A leucine on a strand of the target protrudes toward the binder, right beside a loop phenylalanine. The target is a putative pre-16S rRNA nuclease from unclassified candidate division Zixibacteria, and the binder is a helical minibinder of 86 residues.

Target sequence: MGRIMGLDLGDVRVGIAISDESRFLASGYGFVEYRGYNDLIKKIINIARKEEVDKIVVGLPLNMDGSKGPQAAKAEKIALLLKQKSGLAANLIDERLSTVEASRQLHAGGKKAQKGLVDMVSATVILQAFLDGQKD

Starting binder: SSNLSSREAKEEYLKDMIEEIRLFNDDELEKMKKVYEKDVERNERSLEELEEIEVPEKLKEALEKHFEDNIEIYKELLKAIEKEQQ

Backbone model:
């Protein structure tokens, strides 16, 4: 059973987390910078193959009332492209139910000392919440 | 309340994985040793980098605990692998 990769999408960076092979523990992988959707998709697929990932989950940043903003539309587009280009399962995770407060707190941090690290830690929270939700 | 995996759940995971390690062949032991070593390193790096970002105290404590628990678990799995390799 392959690993699950979690993504927290920013405008020019994506935070990346990976699970263990038992899909129980989420660890931070890192972040990558990208220019445009094609560059992002290639970088993510390359990492997914290297790390033996067979499922990708992407945070879906809905507004608190359930409406979609521009970042939600971007997440939907990227998940679709990842599925089409890689053949891997690429699912959206509604951040409102499990991660919104933590993700919002991480991204609201004061200085911009290392935005990529915030993205990576947020991806870890997103992925761990997904893994916890799959247990009975 | 945190959505991060509880310490009790992580301890049960550890027990289950140690039992699985006792069934590994030599190639699996060596492969998983390298995997767990890298996962220790990833969690150690995440813990260090967490100190460099501004995060509300309660969230920071929960994330520190998450990474610290993972490190403890992977180090115990490494000990179990090394014992089986003897």
């Amino acid at each position: 059973m392959g690993r699950i990769m979690g993504l927290d999408l920013g405008d020019v960076r994506v935070g990346i987390a990976i699970s263990d092979e038992s899909r129980f523990l989420a660890s931070g992988y890192g972040f990558v910078e990208y220019r445009g959707y094609n560059d992002l998709i290639k970088k993510i697929i390359n990492i997914a193959r290297k790390e033996e990932v067979d499922k990708i989950v992407v945070g879906l940043p809905l507004n608190m009332d359930g409406s979609k903003g521009p970042q939600a539309a971007k997440a939907e587009k990227i998940a679709l492209l990842l599925k089409q280009k890689s053949g891997l399962a690429a699912n959206l995770i509604d951040e409102r139910l499990s991660t919104v407060e933590a993700s919002r707190q991480l991204h609201a941090g004061g200085k911009k000392a290392q935005k990529g690290l915030v993205d990576m830690v947020s991806a870890t929270v997103i992925l761990q919440a997904f893994l916890d939700g799959q247990k009975d | 309340s945190s959505n991060l995996s509880s310490r009790e759940a992580k301890e049960e995971y550890l027990k289950d994985m140690i039992e699985e390690i006792r069934l590994f062949n030599d190639d699996e032991l060596e492969k998983m040793k390298k995997v767990y070593e890298k996962d220790v390193e990833r969690n150690e790096r995440s813990l260090e980098e967490l100190e460099e970002i501004e995060v509300p105290e309660k969230l920071k404590e929960a994330l520190e605990k998450h990474f610290e628990d993972n490190i403890e678990i992977y180090k115990e799995l490494l000990k179990a692998i090394e014992k089986e390799q003897q």

All structures and binding outcomes here are computer predictions, not measurements. Each variant adds mutations to the template, the best binder design so far, and replaces it only if predicted to bind better.

## Variant 1

Compared with the template, does the L59I and L63K version bind the target better?

Prediction: No, modelled binding declines sharply. In the template's third helix, Leu59 rests against target Ala102, Gln105 and Leu106, and Leu63 against target Val121. The variant cannot be placed reliably on the target, so there are no new contacts to explain the drop, and neither mutation can be blamed alone.

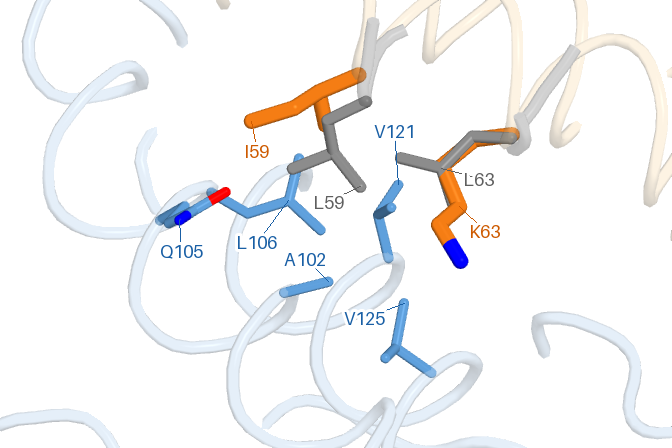
L59I and L63K, with old side chains gray, new ones orange, and target Ala102, Gln105, Leu106, Val121 and Val125 blue. The close-ups each come from a single predicted structure, whose polar contacts are dashed; the discussion ignores those that don't recur across predictions.

## Variant 2

Is N43V with I73T a gain-of-affinity pair?

Prediction: No, it reduces predicted affinity. Binder Asn43 hydrogen-bonds to target Ser27, which the nonpolar valine only grazes. Binder Thr73 keeps isoleucine's contact with target Leu25, but binder Tyr13 loses its own. Either the missing hydrogen bond or thinner coverage of that leucine could be responsible.

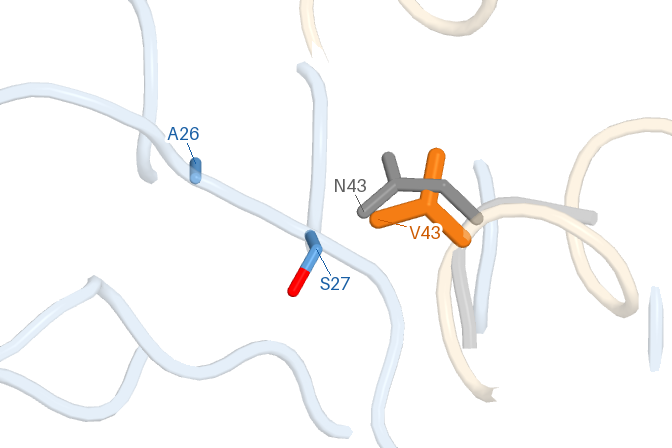
N43V beside target Ala26 and Ser27.

## Variant 3

Would L63E make a stronger or weaker binder?

Prediction: Neither; computed binding is comparable to before. Binder position 63 trades contact with target Val121 for Val125. Binder Tyr13 gains a hydrogen bond to target Ser22, while binder Ser5 loses a backbone hydrogen bond with target Asp132. Tolerance of a charge suggests that position 63 is partly exposed to water. The template keeps leucine.

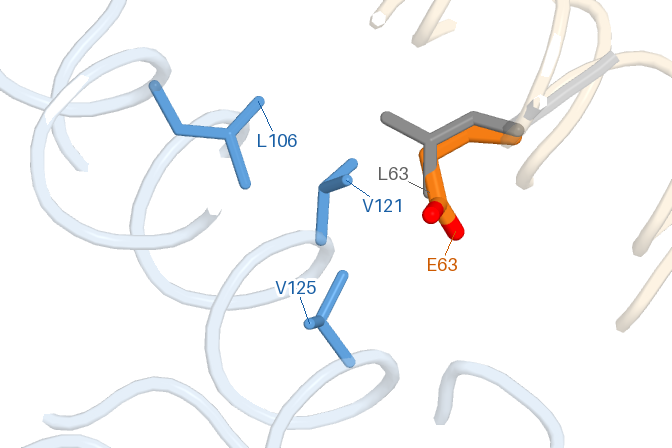
L63E near target Leu106, Val121 and Val125.

## Variant 4

Are V35S and Y74F together deleterious to binding?

Prediction: No; they are expected to be advantageous, and both enter the template. In the binder's second helix, Val35 only brushes target Arg3, whereas serine hydrogen-bonds to it and touches target Glu21. In the third helix, Phe74 keeps tyrosine's contact with target Leu25 and also meets target Asp20. A small hydroxyl side chain plausibly suits the charged surroundings of position 35, though either mutation could supply the gain.

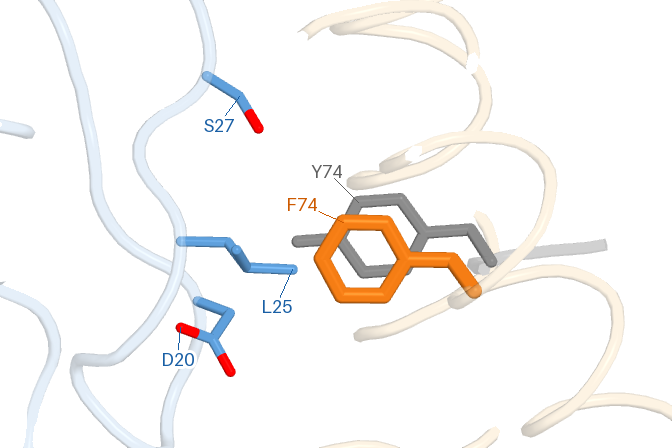
Y74F with target Asp20, Leu25 and Ser27.

## Variant 5

In which direction does L63H shift affinity?

Prediction: Downward; predicted affinity drops. Binder Leu63 touches target Val121, and histidine reaches target Leu106 and Val125 as well. Meanwhile, binder Asn3 lets go of target Ser98, and binder Ile53 of target Gln114. A rigid polar ring may fit this nonpolar patch poorly despite touching more of it.

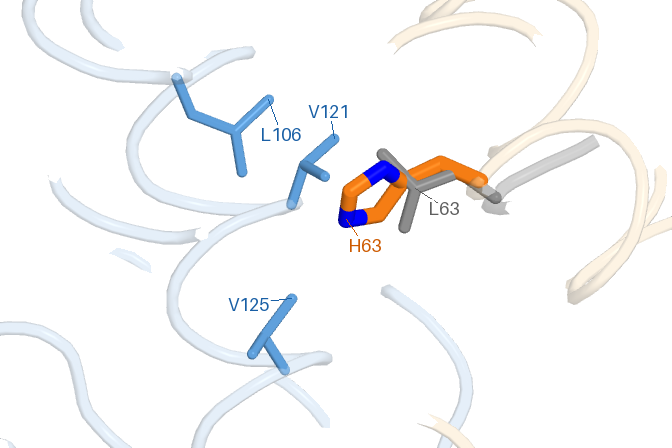
L63H among target Leu106, Val121 and Val125.

## Variant 6

Does the D39N version improve on the template's binding?

Prediction: No, computed binding declines. Asp39, in the binder's second helix, forms a salt bridge with target Arg3 and lies against target Asp20. Asparagine retains only a hydrogen bond to the arginine. Since the side chains are similar in size, the lost negative charge is the likely cause.

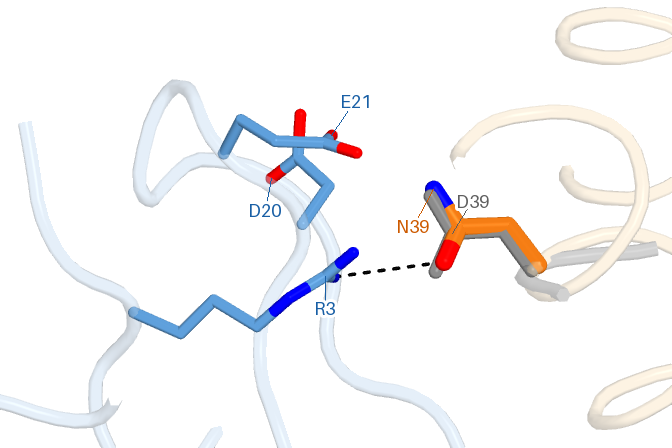
D39N with target Arg3, Asp20 and Glu21.

## Variant 7

Do E49Q and F74Q bring a gain in affinity?

Prediction: No, modelled affinity is about unchanged, and the template stands. Binder Gln49 keeps glutamate's contact with target Leu117 and adds Met120. Binder Gln74 still meets target Leu25 but loses phenylalanine's contact with target Asp20. Both mutations may be tolerated, or their effects may cancel.

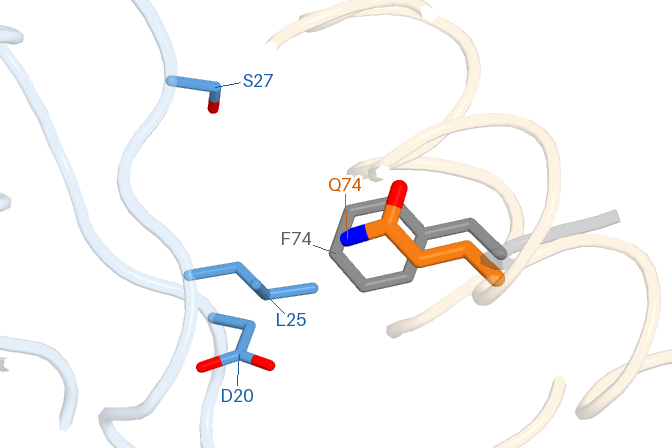
F74Q beside target Asp20, Leu25 and Ser27.

## Variant 8

With R42Q and H66M, is the binder stronger or weaker?

Prediction: Weaker in the model, and it shifts on the target. Binder Arg42 forms a salt bridge with target Glu51 but sits near the like-charged target Arg3. Glutamine removes both interactions and touches target Gly28. Binder Met66 stays against target Gln128 but lacks histidine's hydrogen bond to the backbone of target Ala26. Losing either polar anchor could account for the result.

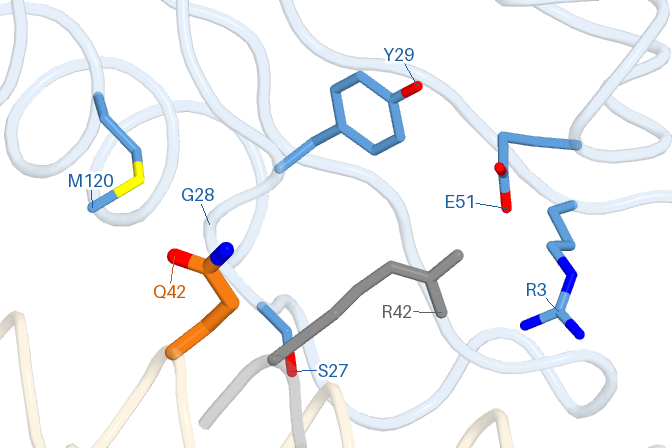
R42Q amid target Arg3, Ser27, Gly28, Tyr29 and Glu51.

## Variant 9

Is combining S2I with Y13F harmful to binding?

Prediction: No; it benefits predicted binding, and both mutations are carried forward. Near the binder's N-terminus, Ser2 has no consistent partner, whereas isoleucine reaches target Ala102. In the first helix, Phe13 gives up tyrosine's hydrogen bond to target Asp20 but remains against target Ser22, Phe24 and Leu25. A more nonpolar contact surface may help, though the contributions cannot be separated.

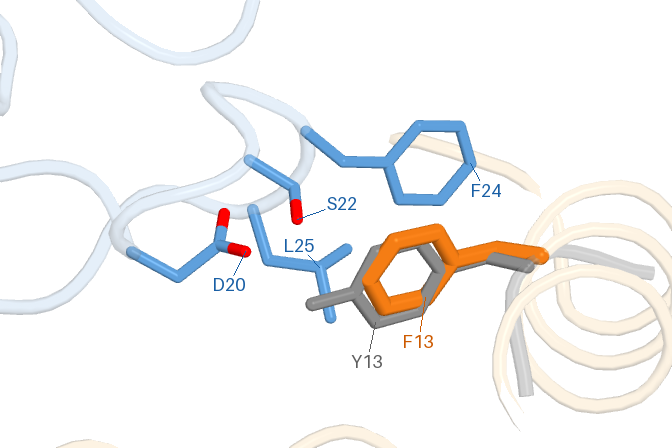
Y13F with target Asp20, Ser22, Phe24 and Leu25.

## Variant 10

Which way do E49R and H66R move affinity?

Prediction: Downward; expected affinity falls steeply. Binder position 49 touches target Leu117 and Met120 before and after. Binder Arg66 still meets target Gln128, but histidine's bond to the target Ala26 backbone disappears. Binder Lys10 and Phe13 also leave target Leu25. These losses, or the added positive charge, may underlie the fall.

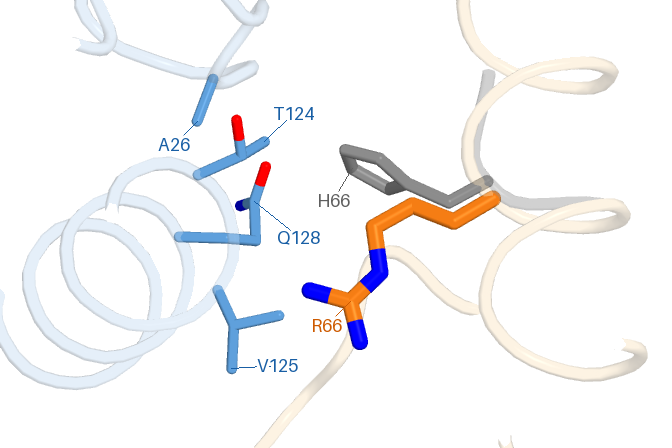
H66R near target Ala26, Thr124, Val125 and Gln128.

## Variant 11

Does the version with F13Q and L63R bind better than the template?

Prediction: No, computed binding is on a par, and neither is kept. Binder Gln13 retains target Phe24, exchanging the ring's contacts with target Ser22 and Leu25 for a hydrogen bond to target Lys135. Binder Arg63 extends beyond target Val121 to Leu106 and Val125. Its flexible chain may cover that patch while leaving the charge in water.

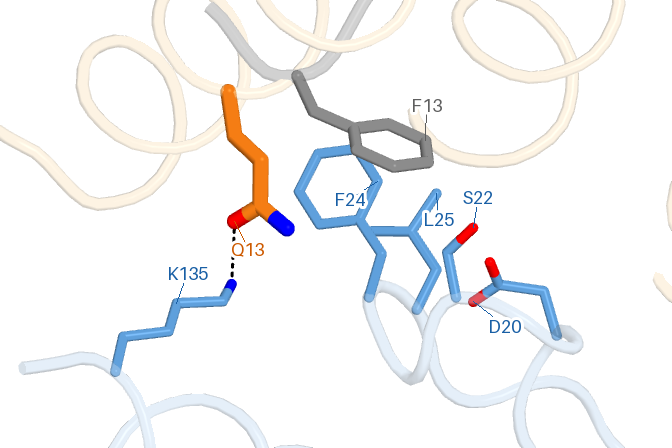
F13Q with target Ser22, Phe24, Leu25 and Lys135.

## Variant 12

Is F13L with S35T an affinity-raising combination?

Prediction: No, it lowers modelled affinity. Binder Leu13 holds target Phe24 and Leu25 but, unlike phenylalanine, misses target Ser22. Binder Thr35 stays against target Glu21 without serine's hydrogen bond to target Arg3. Threonine's extra methyl may turn the hydroxyl away, although the loss of the aromatic ring could also matter.

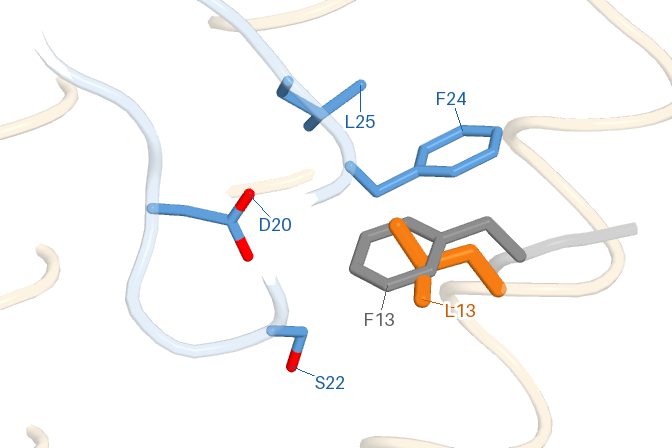
F13L beside target Asp20, Ser22, Phe24 and Leu25.

## Variant 13

Would you call a binder carrying F13H and F74R stronger or weaker?

Prediction: Much weaker, as modelled. Binder His13 hydrogen-bonds to target Ser22 and keeps target Phe24, while binder Arg74 forms a salt bridge with target Asp20. However, both phenylalanines touch target Leu25 and neither replacement does. The new polar bonds apparently cannot make up for uncovering this hydrophobic side chain.

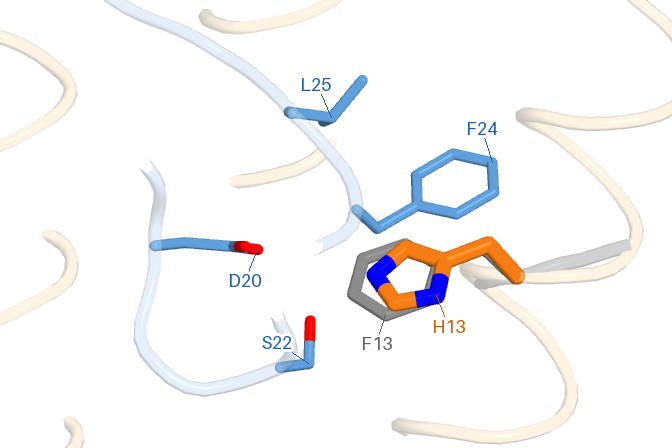
F13H near target Asp20, Ser22, Phe24 and Leu25.

## Variant 14

Is N3D together with L63H deleterious to binding?

Prediction: Yes, it is predicted to be deleterious. Binder loop position 3 stays peripheral, skimming target Thr99 instead of Asp132. Binder His63 adds target Val125 to leucine's contact with Val121, but binder Ile53 leaves target Val121 and binder Pro56 leaves target Gln105. Histidine is the likelier cause, given its effect alone in variant 5.

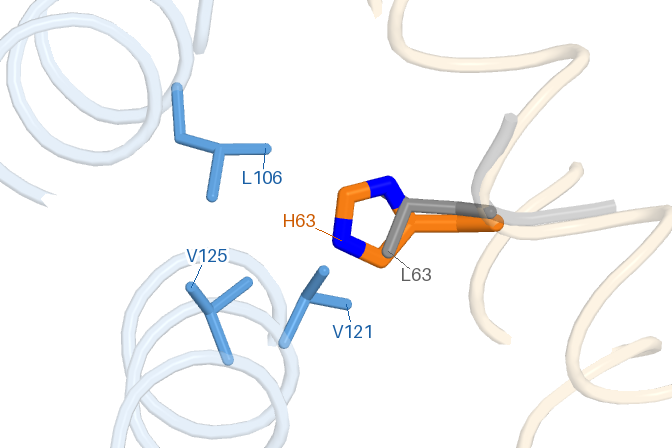
L63H with target Leu106, Val121 and Val125.

## Variant 15

In which direction do S35Y and S46L shift affinity?

Prediction: Downward; computed affinity drops. Binder Ser35 hydrogen-bonds to target Arg3, and binder Ser46 to the target Gly28 backbone. Tyrosine instead leans on the arginine and bonds to target Glu52, while leucine meets target Met120 and Val121. Small hydrogen-bonding residues may seat this face of the second helix better than bulky ones.

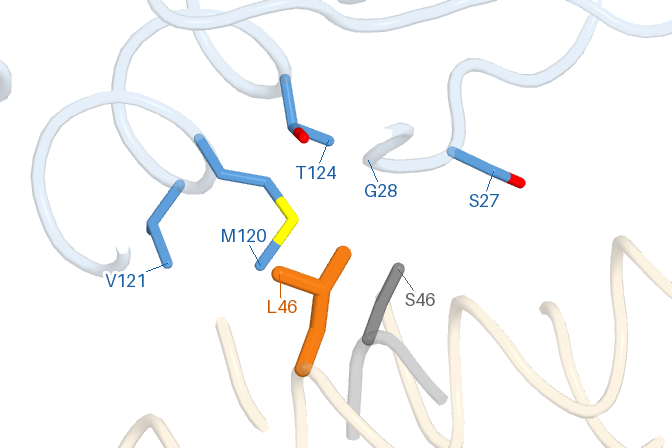
S46L among target Ser27, Gly28, Met120, Val121 and Thr124.

## Variant 16

Relative to the template, does P56D improve binding?

Prediction: No, expected binding is on a par, so proline stays. Either side chain at this binder loop position rests against target Gln105, and no other contacts change. The loop appears not to depend on proline's rigidity.

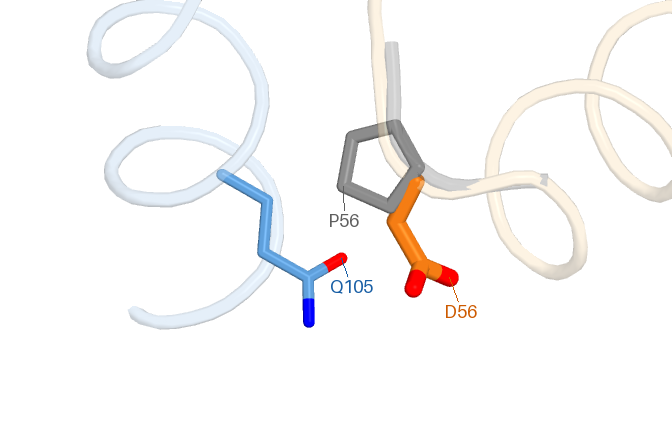
P56D beside target Gln105.

## Variant 17

Are L4F and M17Y a gain-of-affinity pair?

Prediction: No, predicted affinity is essentially unchanged, and neither is adopted. Binder Phe4 adds target Val125 to leucine's contact with target Gln128. Binder Tyr17 settles against target Ser22, which methionine scarcely reaches. Losses elsewhere may offset these gains: binder Phe13 leaves target Leu25, and binder Ser46 no longer bonds to target Gly28.

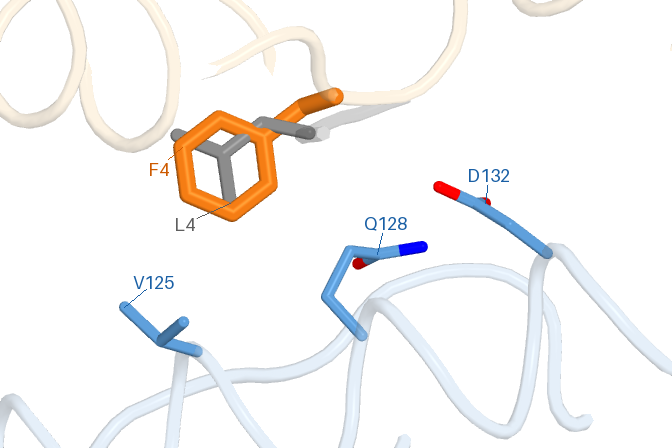
L4F near target Val125, Gln128 and Asp132.

## Variant 18

If R42W is made, is the result a stronger or weaker binder?

Prediction: Stronger in the model, and it becomes the template. Binder Arg42 pairs with target Glu51 at the price of lying near target Arg3. Tryptophan spreads over target Arg3, Ile18, Tyr29 and Glu51, while binder Lys38 takes over the salt bridge. The broad neutral ring probably relieves repulsion while filling space that the smaller glutamine of variant 8 cannot.

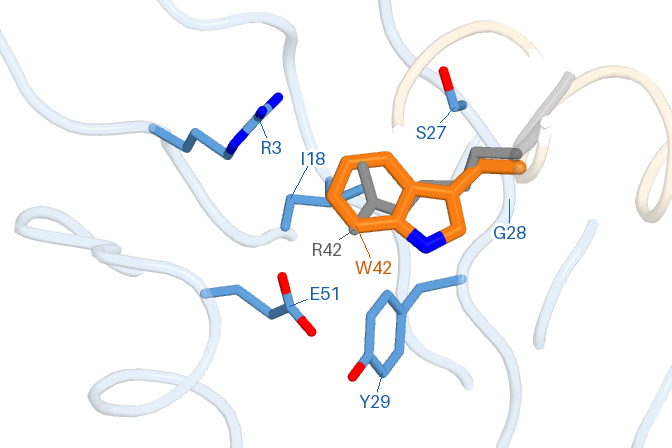
R42W amid target Arg3, Ile18, Tyr29 and Glu51.

## What the target wants

The best design overall is variant 18, which carries S2I, Y13F, V35S, R42W and Y74F. It is predicted to bind far better than the starting binder, with a confidently modelled interface.

Final binder: SINLSSREAKEEFLKDMIEEIRLFNDDELEKMKKSYEKDVEWNERSLEELEEIEVPEKLKEALEKHFEDNIEIFKELLKAIEKEQQ

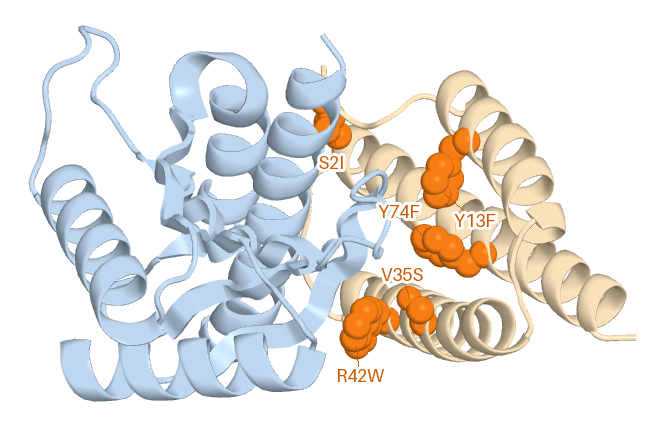
The whole final complex, with the target pale blue, the binder pale orange and side chains that differ from the start as orange spheres.

The predictions favor nonpolar cover for target Phe24 and Leu25, supplied by phenylalanines at binder positions 13 and 74. Glutamine is tolerated at either position in paired mutations, but the variant in which both leave the leucine fares far worse.

Around target Arg3, they favor a small hydrogen-bonding residue at binder position 35, a negative charge at 39 and a large neutral aromatic at 42. The last two preferences have the cleanest support, since each comes from a single mutation.

They also favor keeping binder Asn43, Ser46 and His66, which hydrogen-bond along the target strand from Ala26 to Gly28. Every variant replacing one of them fares worse, although each includes another mutation. Binder Ile53, Val55, Leu59, Leu63 and Phe67 complete the interface with nonpolar contacts on the target's helices.

The predictions argue against histidine at binder position 63, the L59I and L63K pair, the E49R and H66R pair, and neutralizing binder Asp39. Added bulk is not favored in itself, especially where it displaces an existing hydrogen bond.